Interviewer: The target is the ATP synthase F1 subunit epsilon from Mycoplasmatota: MLTKNTTHLKITVPNGIFYEGDVEIVTLKTPSGYIGIQKGRSPLFSSIEIGVLTIGHSTDDNHIKCYIGGGLVYVEKDKVNIITDDIINIDNIDISRAQKDKENIEMVLSNNKDTIDILKLETKLKKTLYRIQSYNLYKKQ

The starting binder is a nanobody: QVQLQESGGGLVQAGGSLRLSCAASGSISSNYNMTWYRQAPGKQREWVATMNPNDNTNYASSVEGRFTLSRDNAKNTVYLQMNSLKPEDTAVYYCNLFGNGGSYWGQGTQVTVSS

In silico complex, binder last:
């Protein structure tokens, strides 16, 4: 008798449910680095760092890779709850818009280096660069 | 921009079958998740099944082996085949499409399984 070794993943965004299902693993970046969350993981509450969120094992043909620009993860027994306002399947990234956003942010930064807004602009640039990088590395052909 | 219409619900005896349909007016790209939820009176909405853009399916343990998702891209329709129905499957069934352009919900279709 084989028993599936899964945890229930729910990813919620402001306009609804981005993903819900039973998954073998979800991988995401925390302040301590990338972690894999599987069934039986100890309870965890953490912020999510800018990076790649992977649903399923990276070696499986049907895994899903997403850019995620931040959020919160709450791990319970056999449940993983993620709340974020900045997630997209890498295959859905509009690379032309992302390149244009990069150029616009770089232009604003070079003109306005001494304001409180520089930290917000640098965060936006980091997200945009990560979106582009993730697309270039993982966009399925 | 996209509207979803569930159909195929009804009254059926235990052990019977129904096929639910979720038809989209207009076209979301092929990169969408289709998820079925259900809600019985006085209970929280529960996840039933998900179909990924790659046609991979994922089922709640309470329905695995009895329910099957399928898709007809020519009709922009996703189906939920429900076999070996039980009274505890009685609920309003909702479909959700999530993909490019947003998240869309249908209005629901009633499934009633009598003993």
């Amino acid at each position: 008798m084989l028993t599936k070794n899964t945890t229930h993943l729910k990813i919620t965004v402001p306009n609804g449910i981005f993903y819900e299902g039973d998954v073998e693993i979800v991988t995401l970046k925390t302040p301590s680095g990338y972690i894999g969350i599987q069934k039986g993981r100890s309870p965890l509450f953490s912020s999510i760092e800018i990076g790649v969120l992977t649903i399923g094992h990276s070696t499986d043909d049907n895994h899903i890779k997403c850019y995620i620009g931040g959020g919160l993860v709450y791990v319970e027994k056999d449940k993983v709850n993620i709340i974020t306002d900045d997630i997209i399947n890498i295959d859905n990234i509009d690379i032309s818009r992302a390149q244009k956003d990069k150029e616009n942010i770089e232009m604003v930064l070079s003109n306005n280096k001494d304001t409180i807004d520089i930290l917000k602009l640098e965060t936006k640039l980091k997200k945009t660069l990560y979106r582009i990088q993730s697309y270039n590395l993982y966009k399925k052909q | 921009q996209v509207q979803l219409q569930e159909s195929g619900g009804g009254l059926v005896q235990a052990g019977g079958s129904l096929r639910l349909s979720c038809a989209a007016s207009g076209s979301i790209s092929s990169n969408y998740n289709m998820t079925w939820y259900r809600q019985a009176p006085g209970k929280q909405r529960e996840w039933v099944a998900t179909m990924n853009p790659n046609d991979n399916t994922n089922y709640a343990s309470s329905v695995e082996g009895r329910f099957t998702l399928s898709r007809d891209n020519a009709k922009n329709t996703v189906y939920l085949q429900m076999n070996s129905l039980k009274p505890e499957d009685t609920a309003v069934y909702y479909c959700n499409l999530f993909g490019n352009g947003g998240s869309y919900w249908g209005q629901g279709t009633q499934v009633t399984v009598s003993s």

Where does it sit?

Designer: Mainly along the target strand from G16 to V23, numbering each chain sequentially rather than by an antibody scheme. Binder N33, T50 and N58 hydrogen-bond to the backbone of target F18, E20 and D22, respectively. The binder's framework residues Y37 and W47 lie against that strand, and its F98 rests on target V13, I17 and F18. All structures and binding effects here are computed, not measured.

Interviewer: Does the binder gain or lose affinity with N56S, in CDR2?

Designer: It is predicted to lose affinity. Binder N56 rests against target N62, and the shorter serine may not reach that far. The mutant has no reliable placement, so its contacts are unknown.

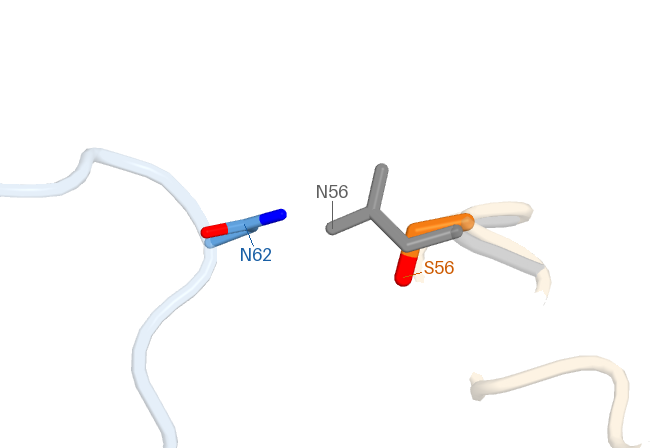
N56S overlaid on the earlier pose near target N62, with the old side chain gray, the new one orange and target residues blue. Each close-up shows one of several predicted models, with close polar atoms joined by dashes; the text goes by what most predictions agree on, which may be fewer bonds.

Interviewer: Would S103Y, in CDR3, outcompete the starting design?

Designer: No, it would be expected to lose. Binder S103 only grazes target N15 and G16. Tyrosine may be too bulky there, though the model cannot place this mutant with confidence.

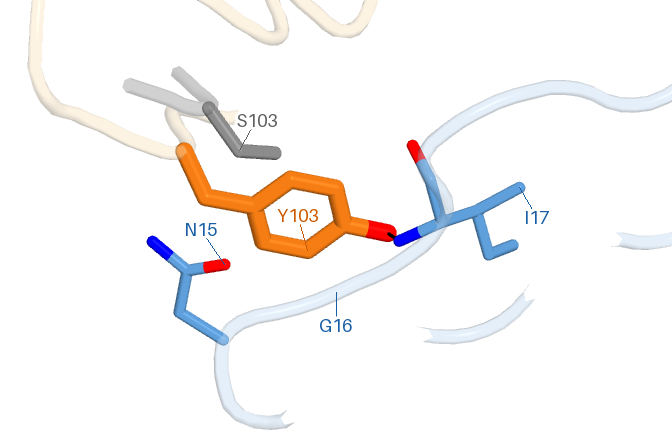
S103Y beside target N15, G16 and I17.

Interviewer: What is the expected effect of N52Y in CDR2 with N100R and G102R in CDR3?

Designer: They are expected to diminish binding. The original contacts are faint: binder N52 with target Y19 and I64, binder N100 with target N92, and binder G102 with target N15. Three larger side chains may crowd the interface, but no dependable structure emerges, and no single swap can be blamed.

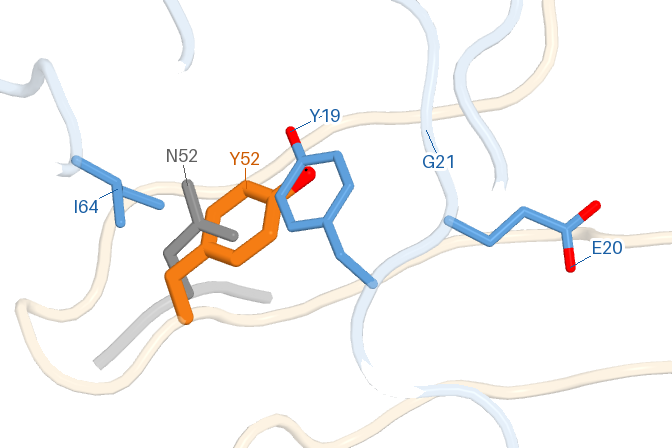
N52Y beside target Y19, E20, G21 and I64.

Interviewer: Does binding improve with M34V in CDR1 plus F98W and S103R in CDR3?

Designer: No, predicted binding declines sharply. Binder M34 has no consistent target contact, whereas F98 covers the hydrophobic patch of target V13, I17 and F18. Tryptophan might overfill that patch, or arginine might fit poorly beside target N15. The mutant's position is too uncertain to tell.

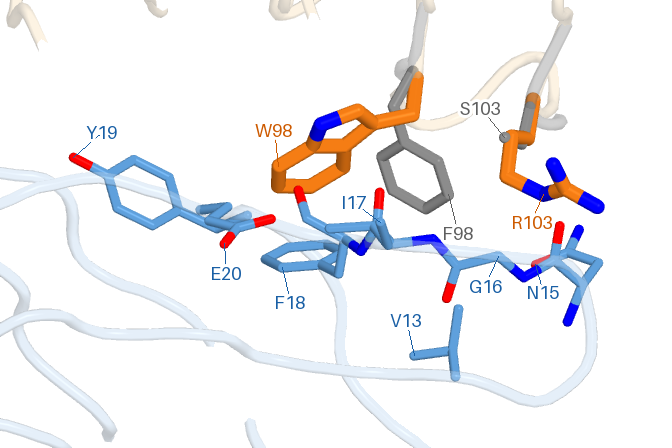
F98W and S103R overlaid on the earlier pose near target V13, N15, I17 and F18.

Interviewer: Does N31K, in CDR1, retain less affinity than the starting design?

Designer: No, it is predicted to hold more. Binder N31 touches target N92 and hydrogen-bonds to it; lysine keeps the packing without that bond. Elsewhere, binder N52 settles against target I64, while binder N58 stops packing against target D22. The positive charge may suit nearby target D91, although no salt bridge appears. This mutant becomes the working design.

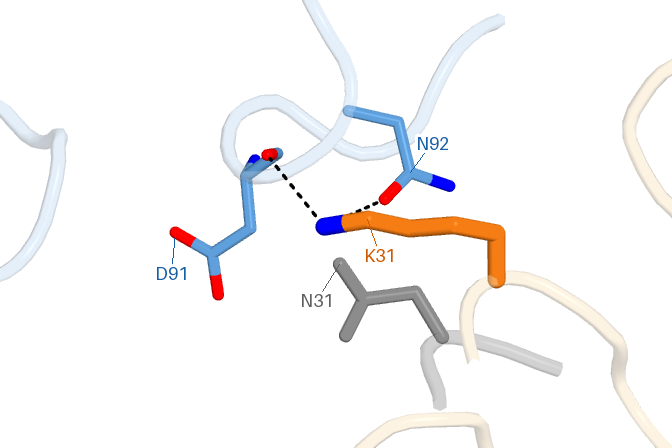
N31K beside target D91 and N92.

Interviewer: Does that working design gain or lose affinity with S103A?

Designer: It loses a great deal in the prediction. Binder S103 now brushes target N15, G16 and I17, and alanine removes its hydroxyl. The mutant finds no convincing pose, and such light contacts don't explain so large a drop.

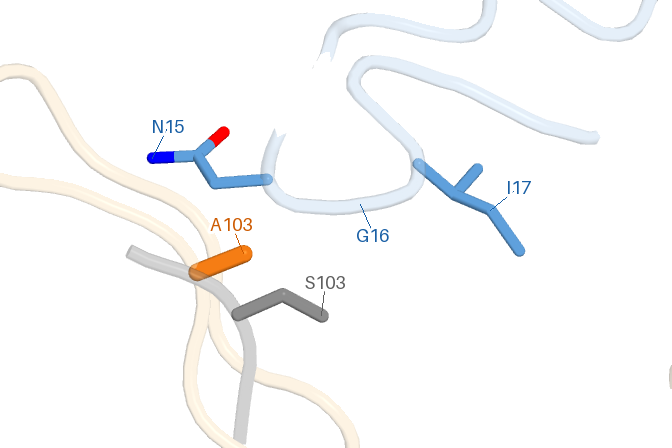
S103A beside target N15, G16 and I17.

Interviewer: Would S103F outcompete the working design?

Designer: No, it is predicted to lose by a wide margin. A rigid ring may not fit where serine skims target N15 to I17. That would agree with the tyrosine result, but there is no trustworthy structure to confirm a clash.

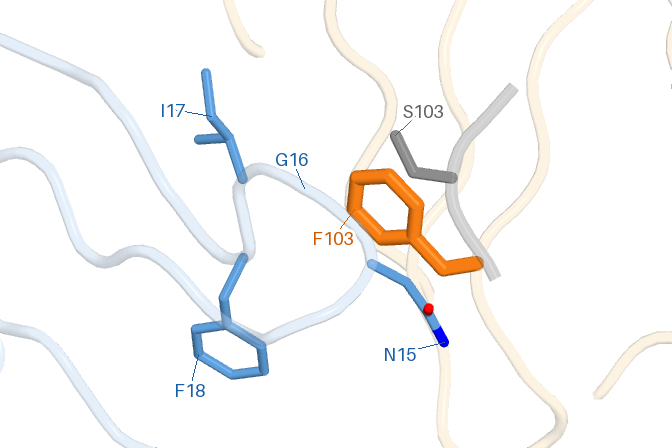
S103F beside target N15, G16, I17 and F18.

Interviewer: What should F98H do to binding?

Designer: It is expected to diminish it greatly. Histidine keeps a ring, but a smaller, more polar one, probably a poor substitute for phenylalanine against target V13, I17 and F18. Its own contacts remain unresolved.

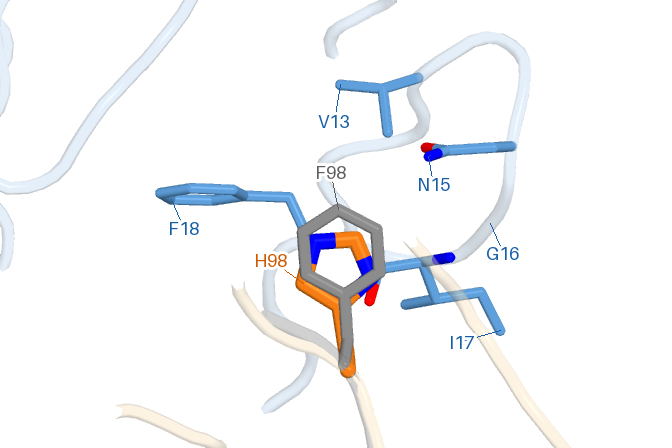
F98H overlaid on the earlier pose near target V13, I17 and F18.

Interviewer: Is binding improved with S103L?

Designer: No, computed binding falls steeply, and the binder has no settled placement. Leucine puts branched, nonpolar bulk where serine lightly meets target N15 to I17. Hydrophobicity alone doesn't seem to help there.

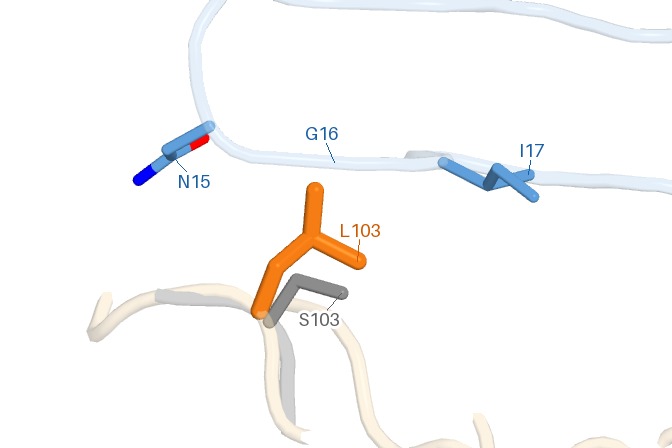
S103L overlaid on the earlier pose near target N15, G16 and I17.

Interviewer: Does F98V retain less affinity than the working design?

Designer: Yes, it is modelled to retain less. Valine is hydrophobic but probably too short to span target V13, I17 and F18 as phenylalanine does. Its pose is uncertain, though a smaller loss than with histidine fits a patch that prefers nonpolar partners.

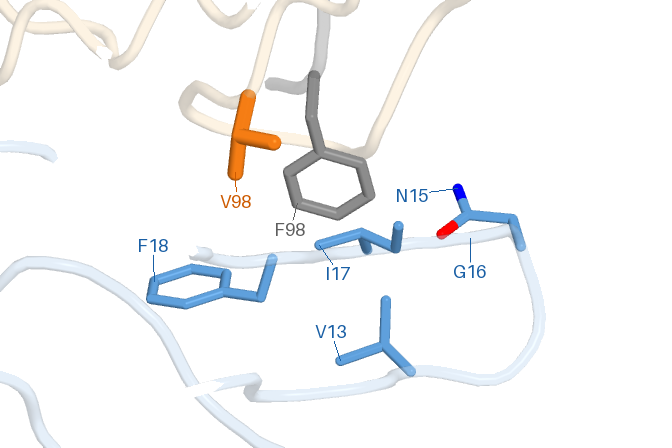
F98V beside target V13, I17 and F18.

Interviewer: Do N56D, N58Q and S103G together gain or lose affinity?

Designer: They lose heavily, by prediction. Binder N56 and N58 hydrogen-bond to the backbone of target N62 and D22, respectively. Aspartate gives up a hydrogen-bond donor and adds negative charge near target D22 and D61, glutamine moves the amide outward, and glycine may loosen CDR3. Without a reliable pose or separate swaps, any of these could be responsible.

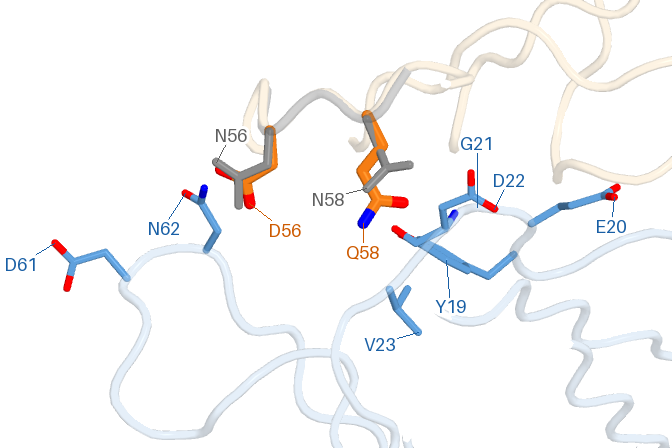
N58Q and N56D overlaid on the earlier pose near target Y19, D22, D61 and N62.

Interviewer: Would a mutant with N52E, N58S and F98P outcompete the working design?

Designer: No, it is expected to fall far behind, with no clear binding arrangement. Glutamate puts a charge where binder N52 meets target I64, and serine may fall short of the target D22 backbone. Proline removes the ring from the hydrophobic patch and constrains the binder's backbone. Their shares of the loss can't be separated.

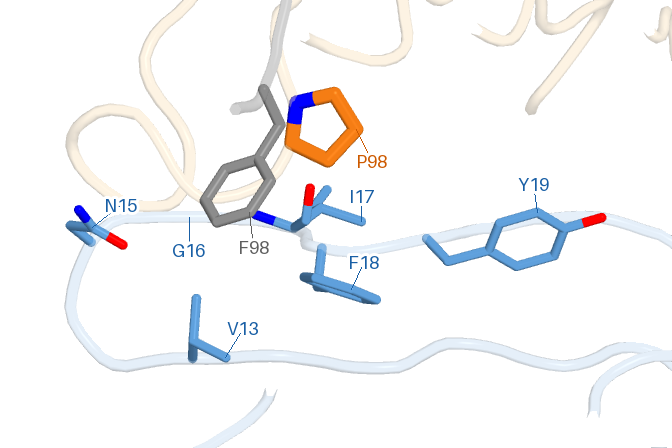
F98P overlaid on the earlier pose near target V13, I17 and F18.

Interviewer: What is the expected effect of K31D?

Designer: Much weaker predicted binding. Binder K31 lies against target N92, while aspartate is shorter and could be repelled by target D91. The mutant can't be placed securely, but charge would fit the order here: lysine, then asparagine, then aspartate. The working design still carries only N31K.

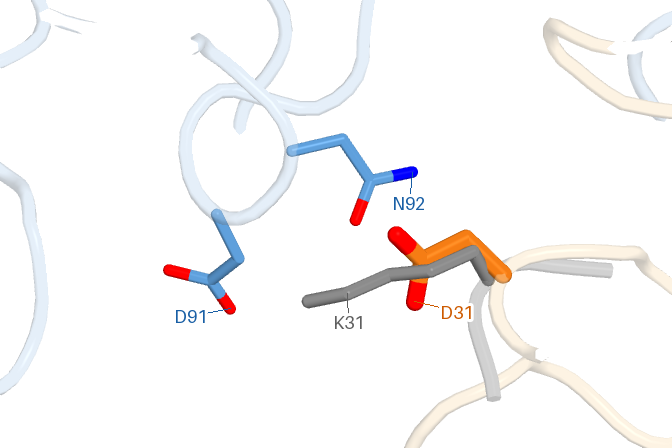
K31D overlaid on the earlier pose near target D91 and N92.

Interviewer: Does binding improve with N52M in CDR2 plus N96Q and S103A in CDR3?

Designer: Yes, predicted binding improves greatly. Binder N52 meets target I64, whereas the flexible, nonpolar methionine covers both I64 and Y19. Binder N96 hardly reaches target I17, but glutamine, one carbon longer, packs against it and hydrogen-bonds to its backbone. Alanine turns serine's glancing contact with target N15 into packing. Binder T50 and N58 also gain packing against target Y19 and G21, respectively, while binder F98 loses it with target I17.

Since S103A alone does badly, the other two swaps together appear to offset it or change its surroundings, though neither can take sole credit. All three join the working design.

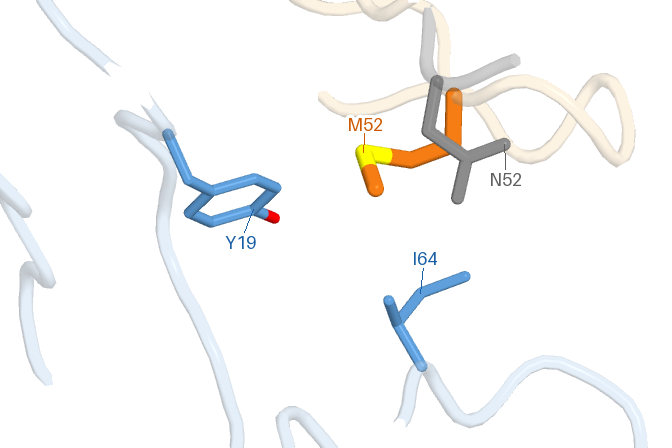
N52M beside target Y19 and I64.

Interviewer: Does N56H retain less affinity than this working design?

Designer: No, it holds more in the prediction. Binder N56 just rests against target N62. Histidine hydrogen-bonds to target Y19 and the N62 backbone, and lies against Y19 and I64. A ring with polar nitrogens plausibly suits this mixed surface. Binder N58 also gains a hydrogen bond to target Y19, while binder W47 loses its packing with target D22. The swap is kept.

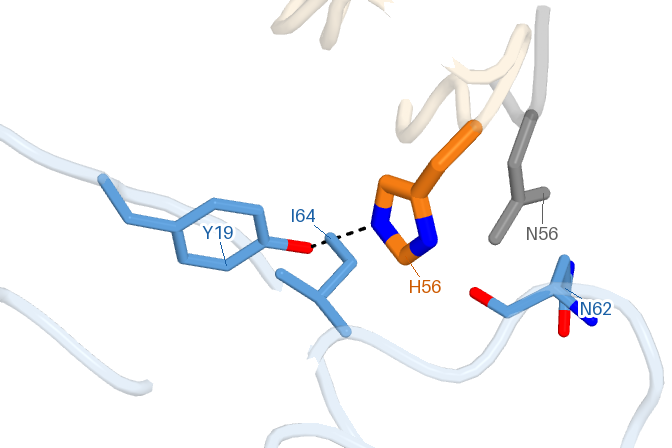
N56H beside target Y19, N62 and I64.

Interviewer: Which design comes out best overall?

Designer: The one with N31K, N52M, N56H, N96Q and S103A. It has a confidently modelled interface and is predicted to bind far better than the start: QVQLQESGGGLVQAGGSLRLSCAASGSISSKYNMTWYRQAPGKQREWVATMMPNDHTNYASSVEGRFTLSRDNAKNTVYLQMNSLKPEDTAVYYCQLFGNGGAYWGQGTQVTVSS

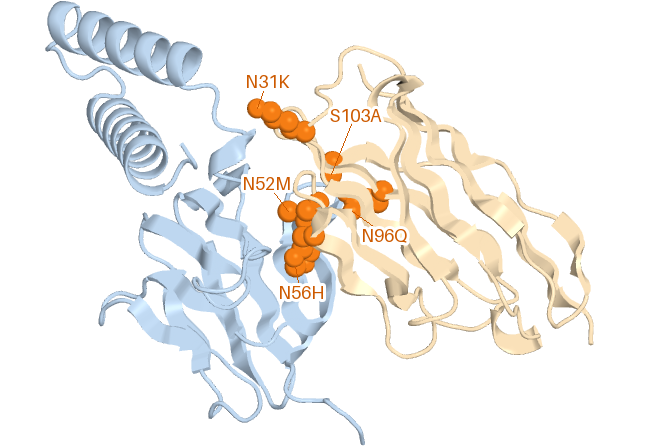
The final complex, with the target pale blue, the binder pale orange and side chains that differ from the start as orange spheres.

Interviewer: So what does this target want from a binder?

Designer: The predictions favor hydrogen bonds to its exposed backbone from N15 to D22, supplied by binder N33, W47, T50, N58, Q96 and W105, with binder Y37 engaging target I17 and E20. Most of those positions are never varied, so their roles rest on the modelled contacts.

Around that strand, they favor phenylalanine at binder 98 against target V13 and F18, and methionine at binder 52 with histidine at 56 over target Y19 and I64. At binder 31 they favor lysine, which in the final design hydrogen-bonds to the target D91 backbone. Binder M52 and Q96 are supported only in combination.

They disfavor aspartate at binder 31, serine at 56, and a smaller or more polar residue at 98. They also favor keeping binder 103 small beside target N15 and G16: tyrosine, phenylalanine and leucine all fare worse than serine, and alanine succeeds only alongside binder M52 and Q96.